User: The target is the PpiC domain of the Shewanella chaperone SurA: DVEYQIGHILIDVPNNPNSEQLEASSKRANAVLERLKSGEDFRRTAIASSSGPKALEGGIWDYMNINEMPTLFAEVINGAKKGDIIGPIKSGAGFHIIKIMD

The starting nanobody is: QVKLEESGGGLVQAGRSLRLSCAASEHLSSFAALGWFRQAPGKERESVAVIITRDGSTSYADSVKGRFTISRDNAKKTLYLQMNSLKPEDTAVYYCAAWDDRYYLFLSWGQGTQVTVSS

The predicted pose of the binder on its target:
Amino acid sequence: DVEYQIGHILIDVPNNPNSEQLEASSKRANAVLERLKSGEDFRRTAIASSSGPKALEGGIWDYMNINEMPTLFAEVINGAKKGDIIGPIKSGAGFHIIKIMD
Amino acid sequence: QVKLEESGGGLVQAGRSLRLSCAASEHLSSFAALGWFRQAPGKERESVAVIITRDGSTSYADSVKGRFTISRDNAKKTLYLQMNSLKPEDTAVYYCAAWDDRYYLFLSWGQGTQVTVSS
Repeated sequence: DVEYQIGHILIDVPNNPNSEQLEASSKRANAVLERLKSGEDFRRTAIASSSGPKALEGGIWDYMNINEMPTLFAEVINGAKKGDIIGPIKSGAGFHIIKIMD
Repeated sequence: QVKLEESGGGLVQAGRSLRLSCAASEHLSSFAALGWFRQAPGKERESVAVIITRDGSTSYADSVKGRFTISRDNAKKTLYLQMNSLKPEDTAVYYCAAWDDRYYLFLSWGQGTQVTVSS
């Protein structure tokens, strides 16, 4: 049994967003992603910028089997390496950024 | 469609207390997580407090630890934020938020309630 631990950042969108709101959120998500790829600390970035439920703890999720993850995340994690930062991944909540922690 | 409605905001003197309420259109146990965010003028919206429904664990922003408490009343479908020892820096629009699923792919927001703390 292989378990994964991810770091998660959510850049939210308003309820029922229009195209301008989506584009604005997408730009914020891409900016965060670029800062992370240039070396900014993931946990601090999550505390500062994430709307995810684990943001105040640095965005770190509990260990999970790949089977416990939504297809949306599982597909990008399968084949990714420890330390990889992946995203933005769009859902109804907004734009997700994932780091493969373990 | 999940509907969230905040209430309990207002003008309050520094050092006093205020309790915010968030009425949900669904049972709170159907959400994976519930939380409060706030947005002060000219600032980005920030997370204040979150409760994970499955295990009841809570987290708080450093700026509110020891002063604010998130809690819930499942019978009333209501989330609360008890705000003690209020400071002018707590002035903001406070938003209730709910994550519908355990993977946090869906997030719903309330319309917000204004809290103003005067010195």

Where do they meet?

Model: Numbering each chain sequentially, the binder's CDR3 loop covers target Pro53, Trp61, Pro70, Phe73 and the Ser91–Ala93 loop. CDR2 meets target Pro53, Leu56 and Glu57, while the framework reaches target Asp12, Asn15 and Ser51. All structures and outcomes here are predictions, not measurements.

User: What does S59T/W99E/Y103N do to the binder?

Model: Binder Ser59 touches target Leu56 and Glu57, and Trp99 covers target Gly52 and Pro53. Binder Tyr103 lies along target Glu68–Pro70, hydrogen-bonding to the Glu68 backbone. The candidate ranks far lower. No reliable pose emerges, so blaming the loss of two aromatic rings is only a guess.

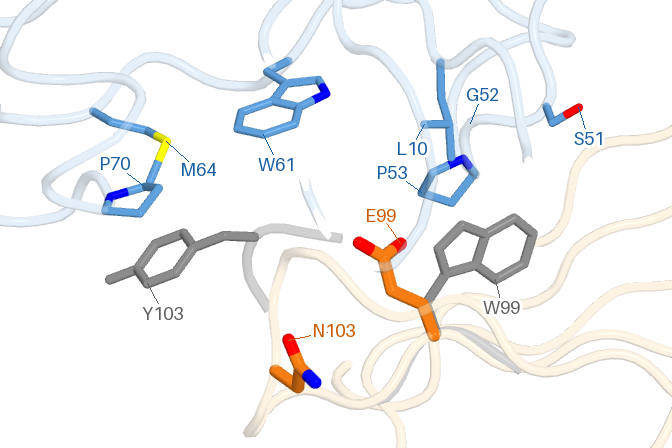
W99E/Y103N is overlaid on the starting pose near target Pro53 and Pro70, with old side chains gray, new ones orange and target residues blue. Each close-up shows one of several predicted models, with close polar atoms joined by dashes; a bond that most other predictions lack is treated as absent in the text.

User: And R102Y/L105N/L107I?

Model: Binder Arg102 has no stable partner, and Leu107 touches target Ala93. Binder Leu105 nestles against target Pro70, Phe73 and Ser91, its backbone hydrogen-bonding to Ser91, Gly92 and Ala93. Predicted binding is essentially unchanged, so the start remains the incumbent. Tyr102 stays free, Ile107 meets target Leu10, and Asn105 keeps only the Ala93 bond. The contacts don't explain why these losses cost so little.

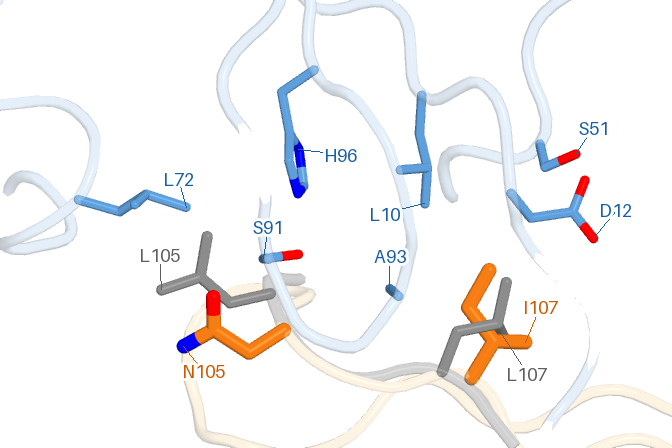
L105N/L107I is shown with target Leu10, Ser91 and Ala93.

User: What about A33S/S108M?

Model: Binder Ala33 grazes target Pro53, as binder Ser108 does target Asn15. The candidate ranks about level. Both replacements remain peripheral, which may be why they matter little.

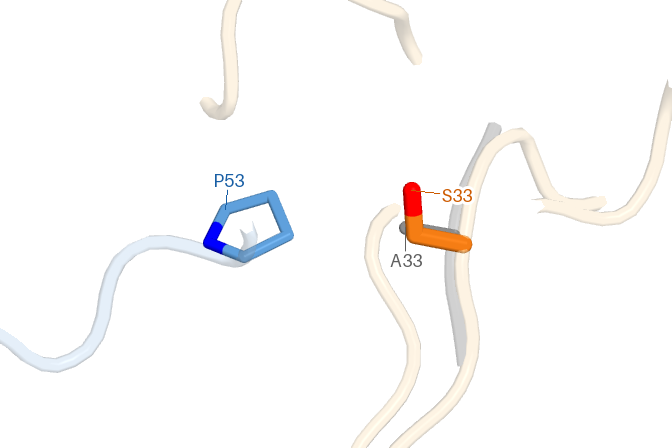
A33S appears beside target Pro53.

User: How does F106Q/L107M fare?

Model: Binder Phe106 and Leu107 rest on target Gly92 and Ala93, respectively. Predicted binding is improved, making this the incumbent. Gln106 and Met107 keep those partners, while binder Ala33 gains target Pro53 and binder Tyr103 gains target Trp61. The flexible side chains may let the loop settle closer, though neither swap can be credited alone.

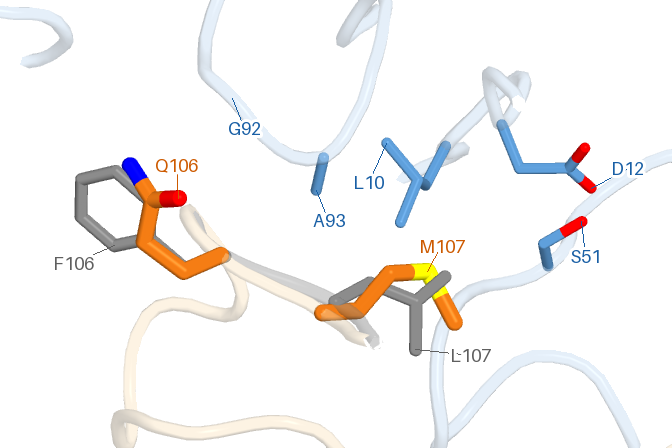
F106Q/L107M is drawn with target Gly92 and Ala93.

User: What happens with S59K/Y104F/L105R?

Model: Binder Ser59 contacts target Leu56 and Glu57, Tyr104 contacts target Pro53 and Trp61, and Leu105 contacts target Pro70, Phe73 and Ser91. Predicted affinity is lower. Lys59 and Phe104 retain their partners, but Arg105 keeps only its backbone bonds. A charged group probably suits that largely nonpolar patch poorly.

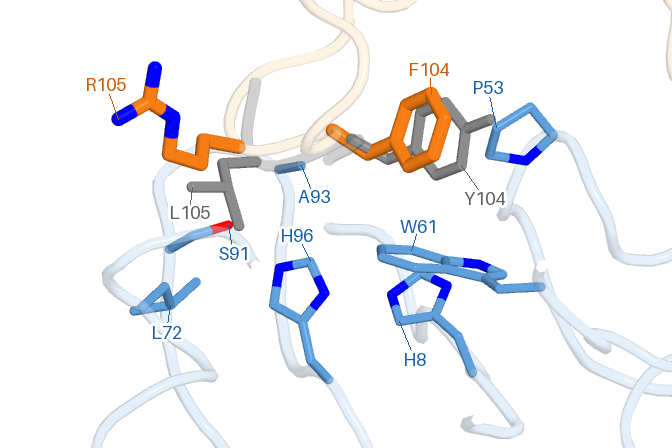
Y104F/L105R appears with target Pro53, Trp61 and Ser91.

User: And A33R/Y103H/S108D?

Model: Binder Ala33 touches target Pro53, Tyr103 spans target Trp61, Met64 and Glu68–Pro70, and Ser108 brushes target Asn15. This comes out far behind in the prediction. The pose shifts, leaving His103 and Asp108 without stable partners. Binder Arg33 forms a salt bridge with target Glu57 but sits against positively charged target Lys54, so its bulk and charge may displace the binder.

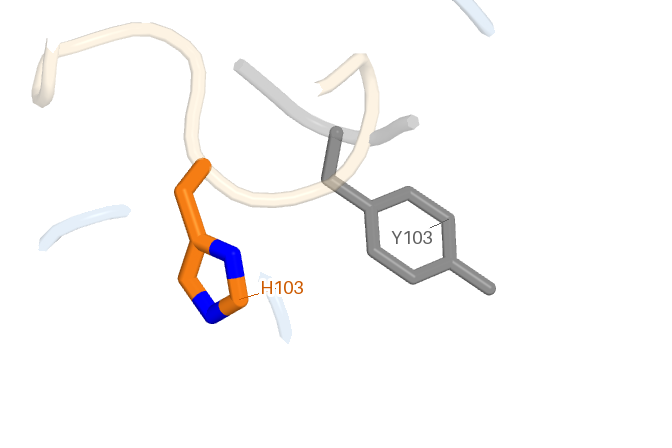
Y103H is shown with the old binder overlaid on the new pose and no target residue close enough to draw.

User: What of S59H/Y103K/L105A?

Model: Binder Ser59 lies on target Leu56 and Glu57, while Tyr103 and Leu105 share target Pro70 and reach target Trp61 and Phe73, respectively. Predicted binding is much weaker. His59 adds a hydrogen bond to Glu57, but Lys103 only skims Pro70, and Ala105 retains just a backbone bond to target Ser91. The lost nonpolar contact likely outweighs the new bond.

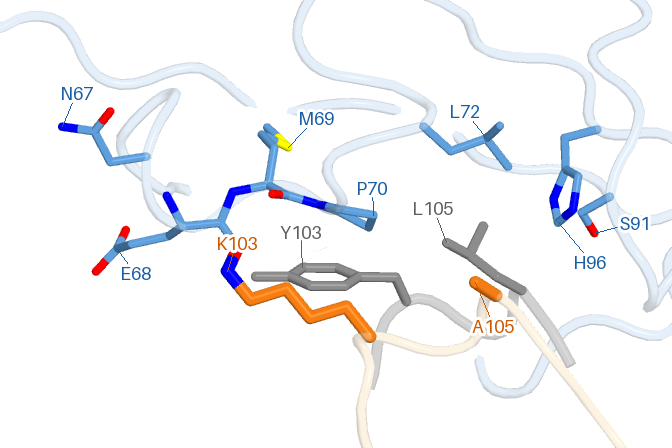
Y103K/L105A is drawn with target Pro70, Leu72 and Ser91.

User: How about I52L/W99F/M107S?

Model: Binder Ile52 grazes target Pro53, and Met107 touches target Ala93. Binder Trp99 covers target Gly52 and Pro53 and hydrogen-bonds to the target's Ser51 backbone. The candidate ranks lower. Leu52 stays marginal and Ser107 still meets Ala93, but Phe99 keeps only Pro53, and binder Trp109 loses its bond to target Val13. Smaller side chains may loosen this region, though the responsible swap is unclear.

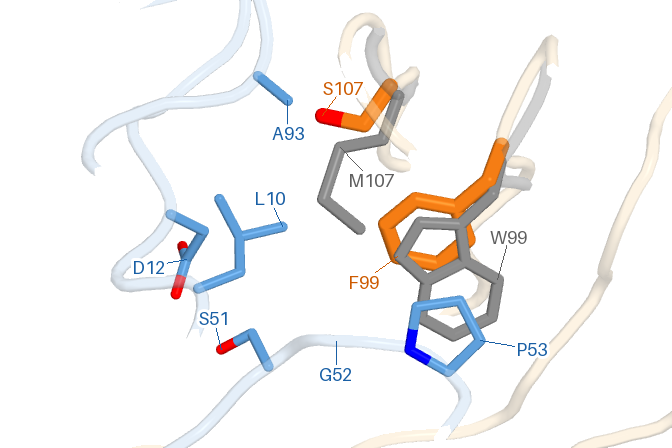
W99F/M107S appears with target Ser51, Pro53 and Ala93.

User: And W99F/Y103V?

Model: Binder Trp99 engages target Ser51–Pro53, and Tyr103 spreads over target Trp61, Met64 and Glu68–Pro70. Predicted affinity is about the same, and the incumbent stays. Phe99 covers Gly52 and Pro53 without the hydrogen bond, Val103 touches only Pro70, and binder Leu105 gains target Leu72. Tyrosine's broad footprint therefore seems dispensable.

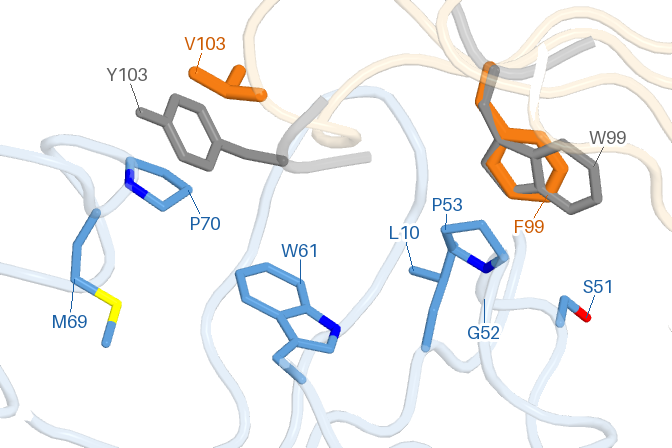
W99F/Y103V is shown with target Gly52, Pro53 and Pro70.

User: What does S59G/Y103R/L105S give?

Model: Binder Ser59 meets target Leu56 and Glu57, while Tyr103 and Leu105 both rest against target Pro70. Predicted binding is sharply reduced. The candidate cannot be placed reliably, so contacts offer no explanation, although serine plausibly supplies too little nonpolar surface to replace leucine.

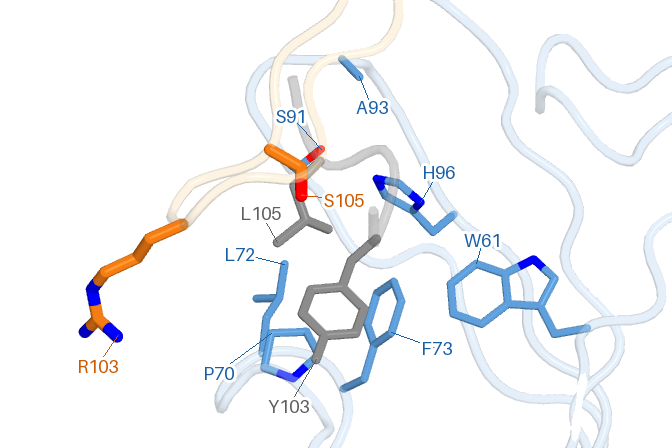
Y103R/L105S is overlaid on the incumbent's pose near target Trp61, Pro70 and Phe73.

User: And A32S/Q106S?

Model: Binder Ala32 makes no lasting contact, and Gln106 leans on target Gly92. The ranking hardly moves. Ser32 remains free and Ser106 just brushes target Ala93, suggesting that a large side chain is unnecessary at 106.

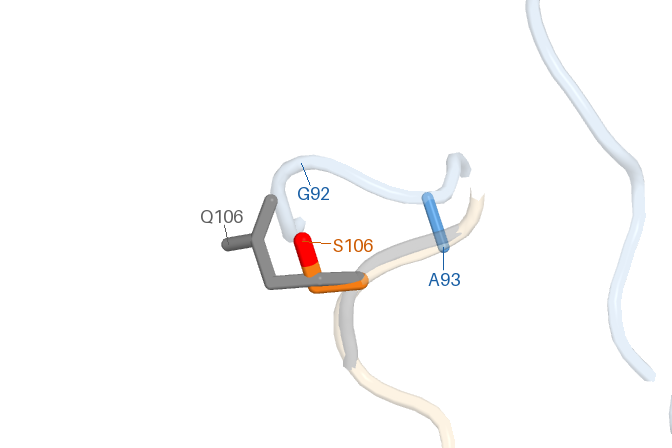
Q106S appears beside target Gly92 and Ala93.

User: What about W99Y/Y103N/Q106G?

Model: Binder Trp99 engages target Ser51–Pro53, Tyr103 covers target Trp61, Met64 and Glu68–Pro70, and Gln106 touches target Gly92. This candidate comes out ahead in the prediction and becomes the incumbent. Tyr99 preserves tryptophan's contacts, including the Ser51 bond, Asn103 touches only Pro70, and Gly106 grazes target Ala93. Binder Trp109 gains target Pro14. Glycine might ease the loop's turn while tyrosine fills tryptophan's role, but no swap is isolated.

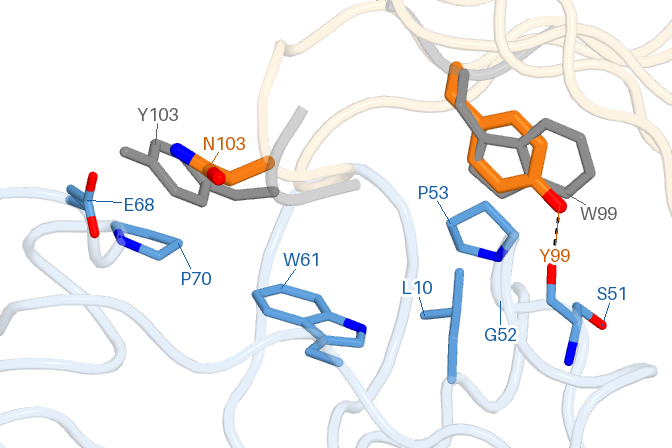
W99Y/Y103N is drawn with target Ser51, Pro53 and Pro70.

User: How does Y99F/R102E/N103K compare?

Model: Binder Tyr99 bonds to target Ser51 and covers Gly52 and Pro53, Arg102 is unpartnered, and Asn103 touches target Pro70. Predicted binding is effectively unchanged. Phe99 loses the bond but keeps the packing, Glu102 stays free, and Lys103 adds a bond to the target's Glu68 backbone. At 99, the ring probably matters more than the hydroxyl.

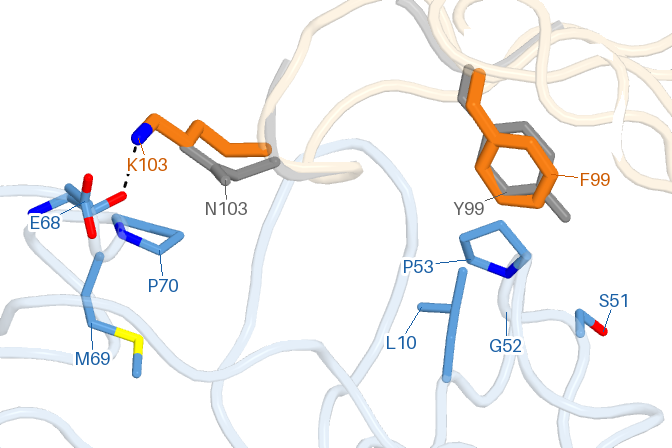
Y99F/N103K appears with target Pro53, Glu68 and Pro70.

User: And N103A/S108R?

Model: Binder Asn103 rests on target Pro70, and Ser108 skims target Asn15. The two designs rank about equally, so the incumbent holds. Ala103 still reaches Pro70, and Arg108 lies against Asn15 without evident benefit. A small side chain apparently suffices at 103.

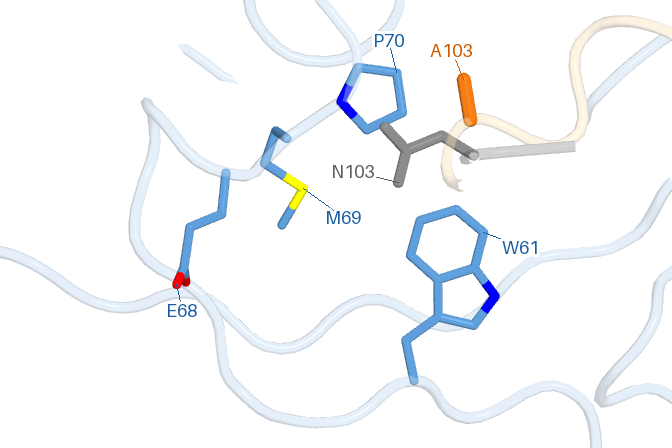
N103A is shown with target Trp61 and Pro70.

User: What happens with I52S/T58I/L105Y?

Model: Binder Ile52 and Thr58 lightly touch target Pro53 and Glu57, respectively. Binder Leu105 now sits among target Leu72, Phe73, Ser91 and His96. Predicted affinity is far lower, with no dependable pose. Tyrosine may be too bulky for leucine's niche, though there are no contacts to confirm it.

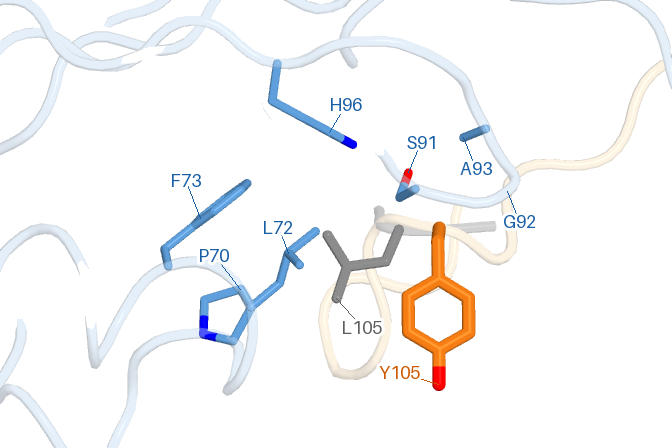
L105Y is drawn with target Leu72, Phe73 and His96.

User: And N103R/Y104L/L105Y?

Model: Binder Asn103 meets target Pro70, Tyr104 lies against target Pro53 and Trp61, and Leu105 occupies the niche by target Phe73. The candidate ranks far lower, and its placement is uncertain. Crowding at 105 is again plausible, perhaps compounded by losing the ring at 104.

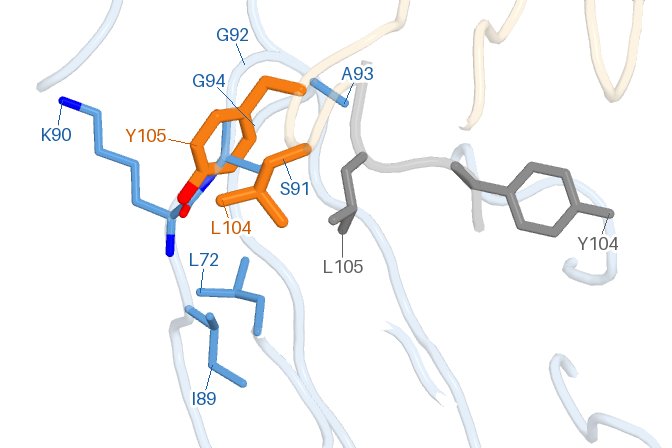
Y104L/L105Y is overlaid on the incumbent's pose near target Leu72 and Ser91.

User: How about S59M/L105V?

Model: Binder Ser59 touches target Leu56 and Glu57, and Leu105 touches target Leu72, Phe73, Ser91 and His96. Predicted binding is weaker. Met59 adds target Lys54, but Val105 packs against Leu72 alone and loses the backbone bond to target Gly92. Valine is nonpolar but probably too short to fill the niche.

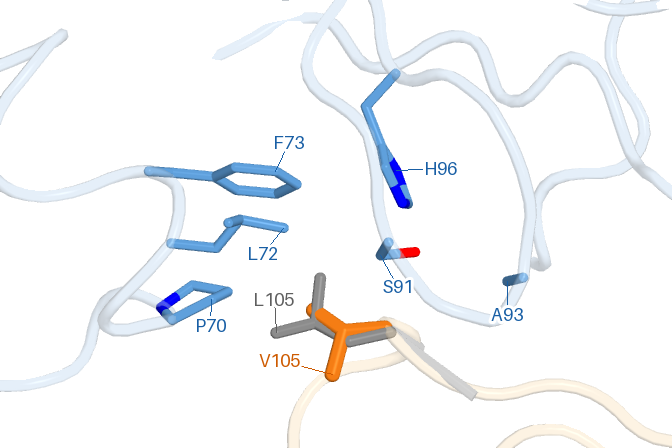
L105V appears with target Leu72, Phe73 and His96.

User: What of Y104R/L105R?

Model: Binder Tyr104 rests on target Pro53 and Trp61, and Leu105 tucks against target Leu72 and Phe73. Predicted binding is greatly reduced. There is no trustworthy pose to interpret, but burying adjacent positive charges on nonpolar surfaces would likely be costly.

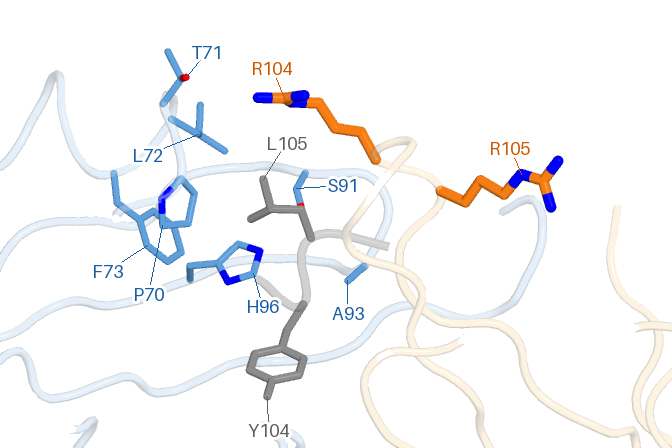
Y104R/L105R is overlaid on the incumbent's pose near target Pro70, Leu72 and Phe73.

User: Which design ranks highest overall?

Model: The one carrying W99Y/Y103N/F106G/L107M relative to the start, whose interface is confidently predicted: QVKLEESGGGLVQAGRSLRLSCAASEHLSSFAALGWFRQAPGKERESVAVIITRDGSTSYADSVKGRFTISRDNAKKTLYLQMNSLKPEDTAVYYCAAYDDRNYLGMSWGQGTQVTVSS

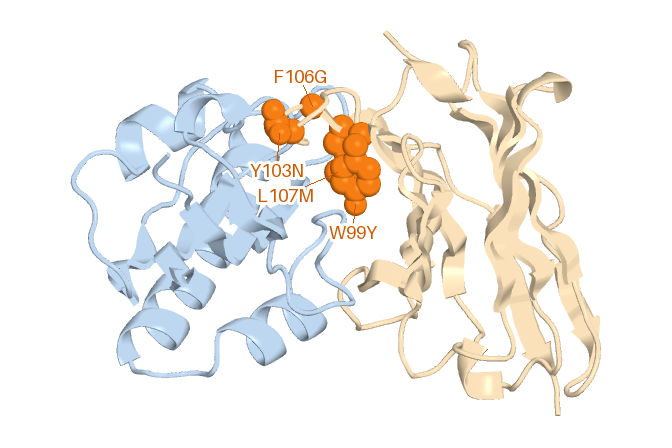
The whole complex shows the target pale blue and the binder pale orange, with changed side chains as orange spheres.

User: What does this target want from a binder?

Model: The predictions favor leucine at binder 105, filling the niche by target Leu72, Phe73 and His96 while its backbone bonds to target Ser91–Ala93. They also favor aromatic rings at binder 99, over target Gly52 and Pro53, and at 104, against target Pro53 and Trp61. The unvaried framework contributes too: Arg45 forms a salt bridge with target Asp12, and Trp109 lies along target Asp12–Asn15.

Binder 103 and 106 can be small, 107 does well with methionine, and 102 seems permissive. Avoid charged, bulky or shorter residues at 105: all such candidates fall behind in the prediction except the one with asparagine. Glutamate at 99, arginine at 33 and nonaromatic residues at 104 also look risky, although each is seen only alongside other swaps.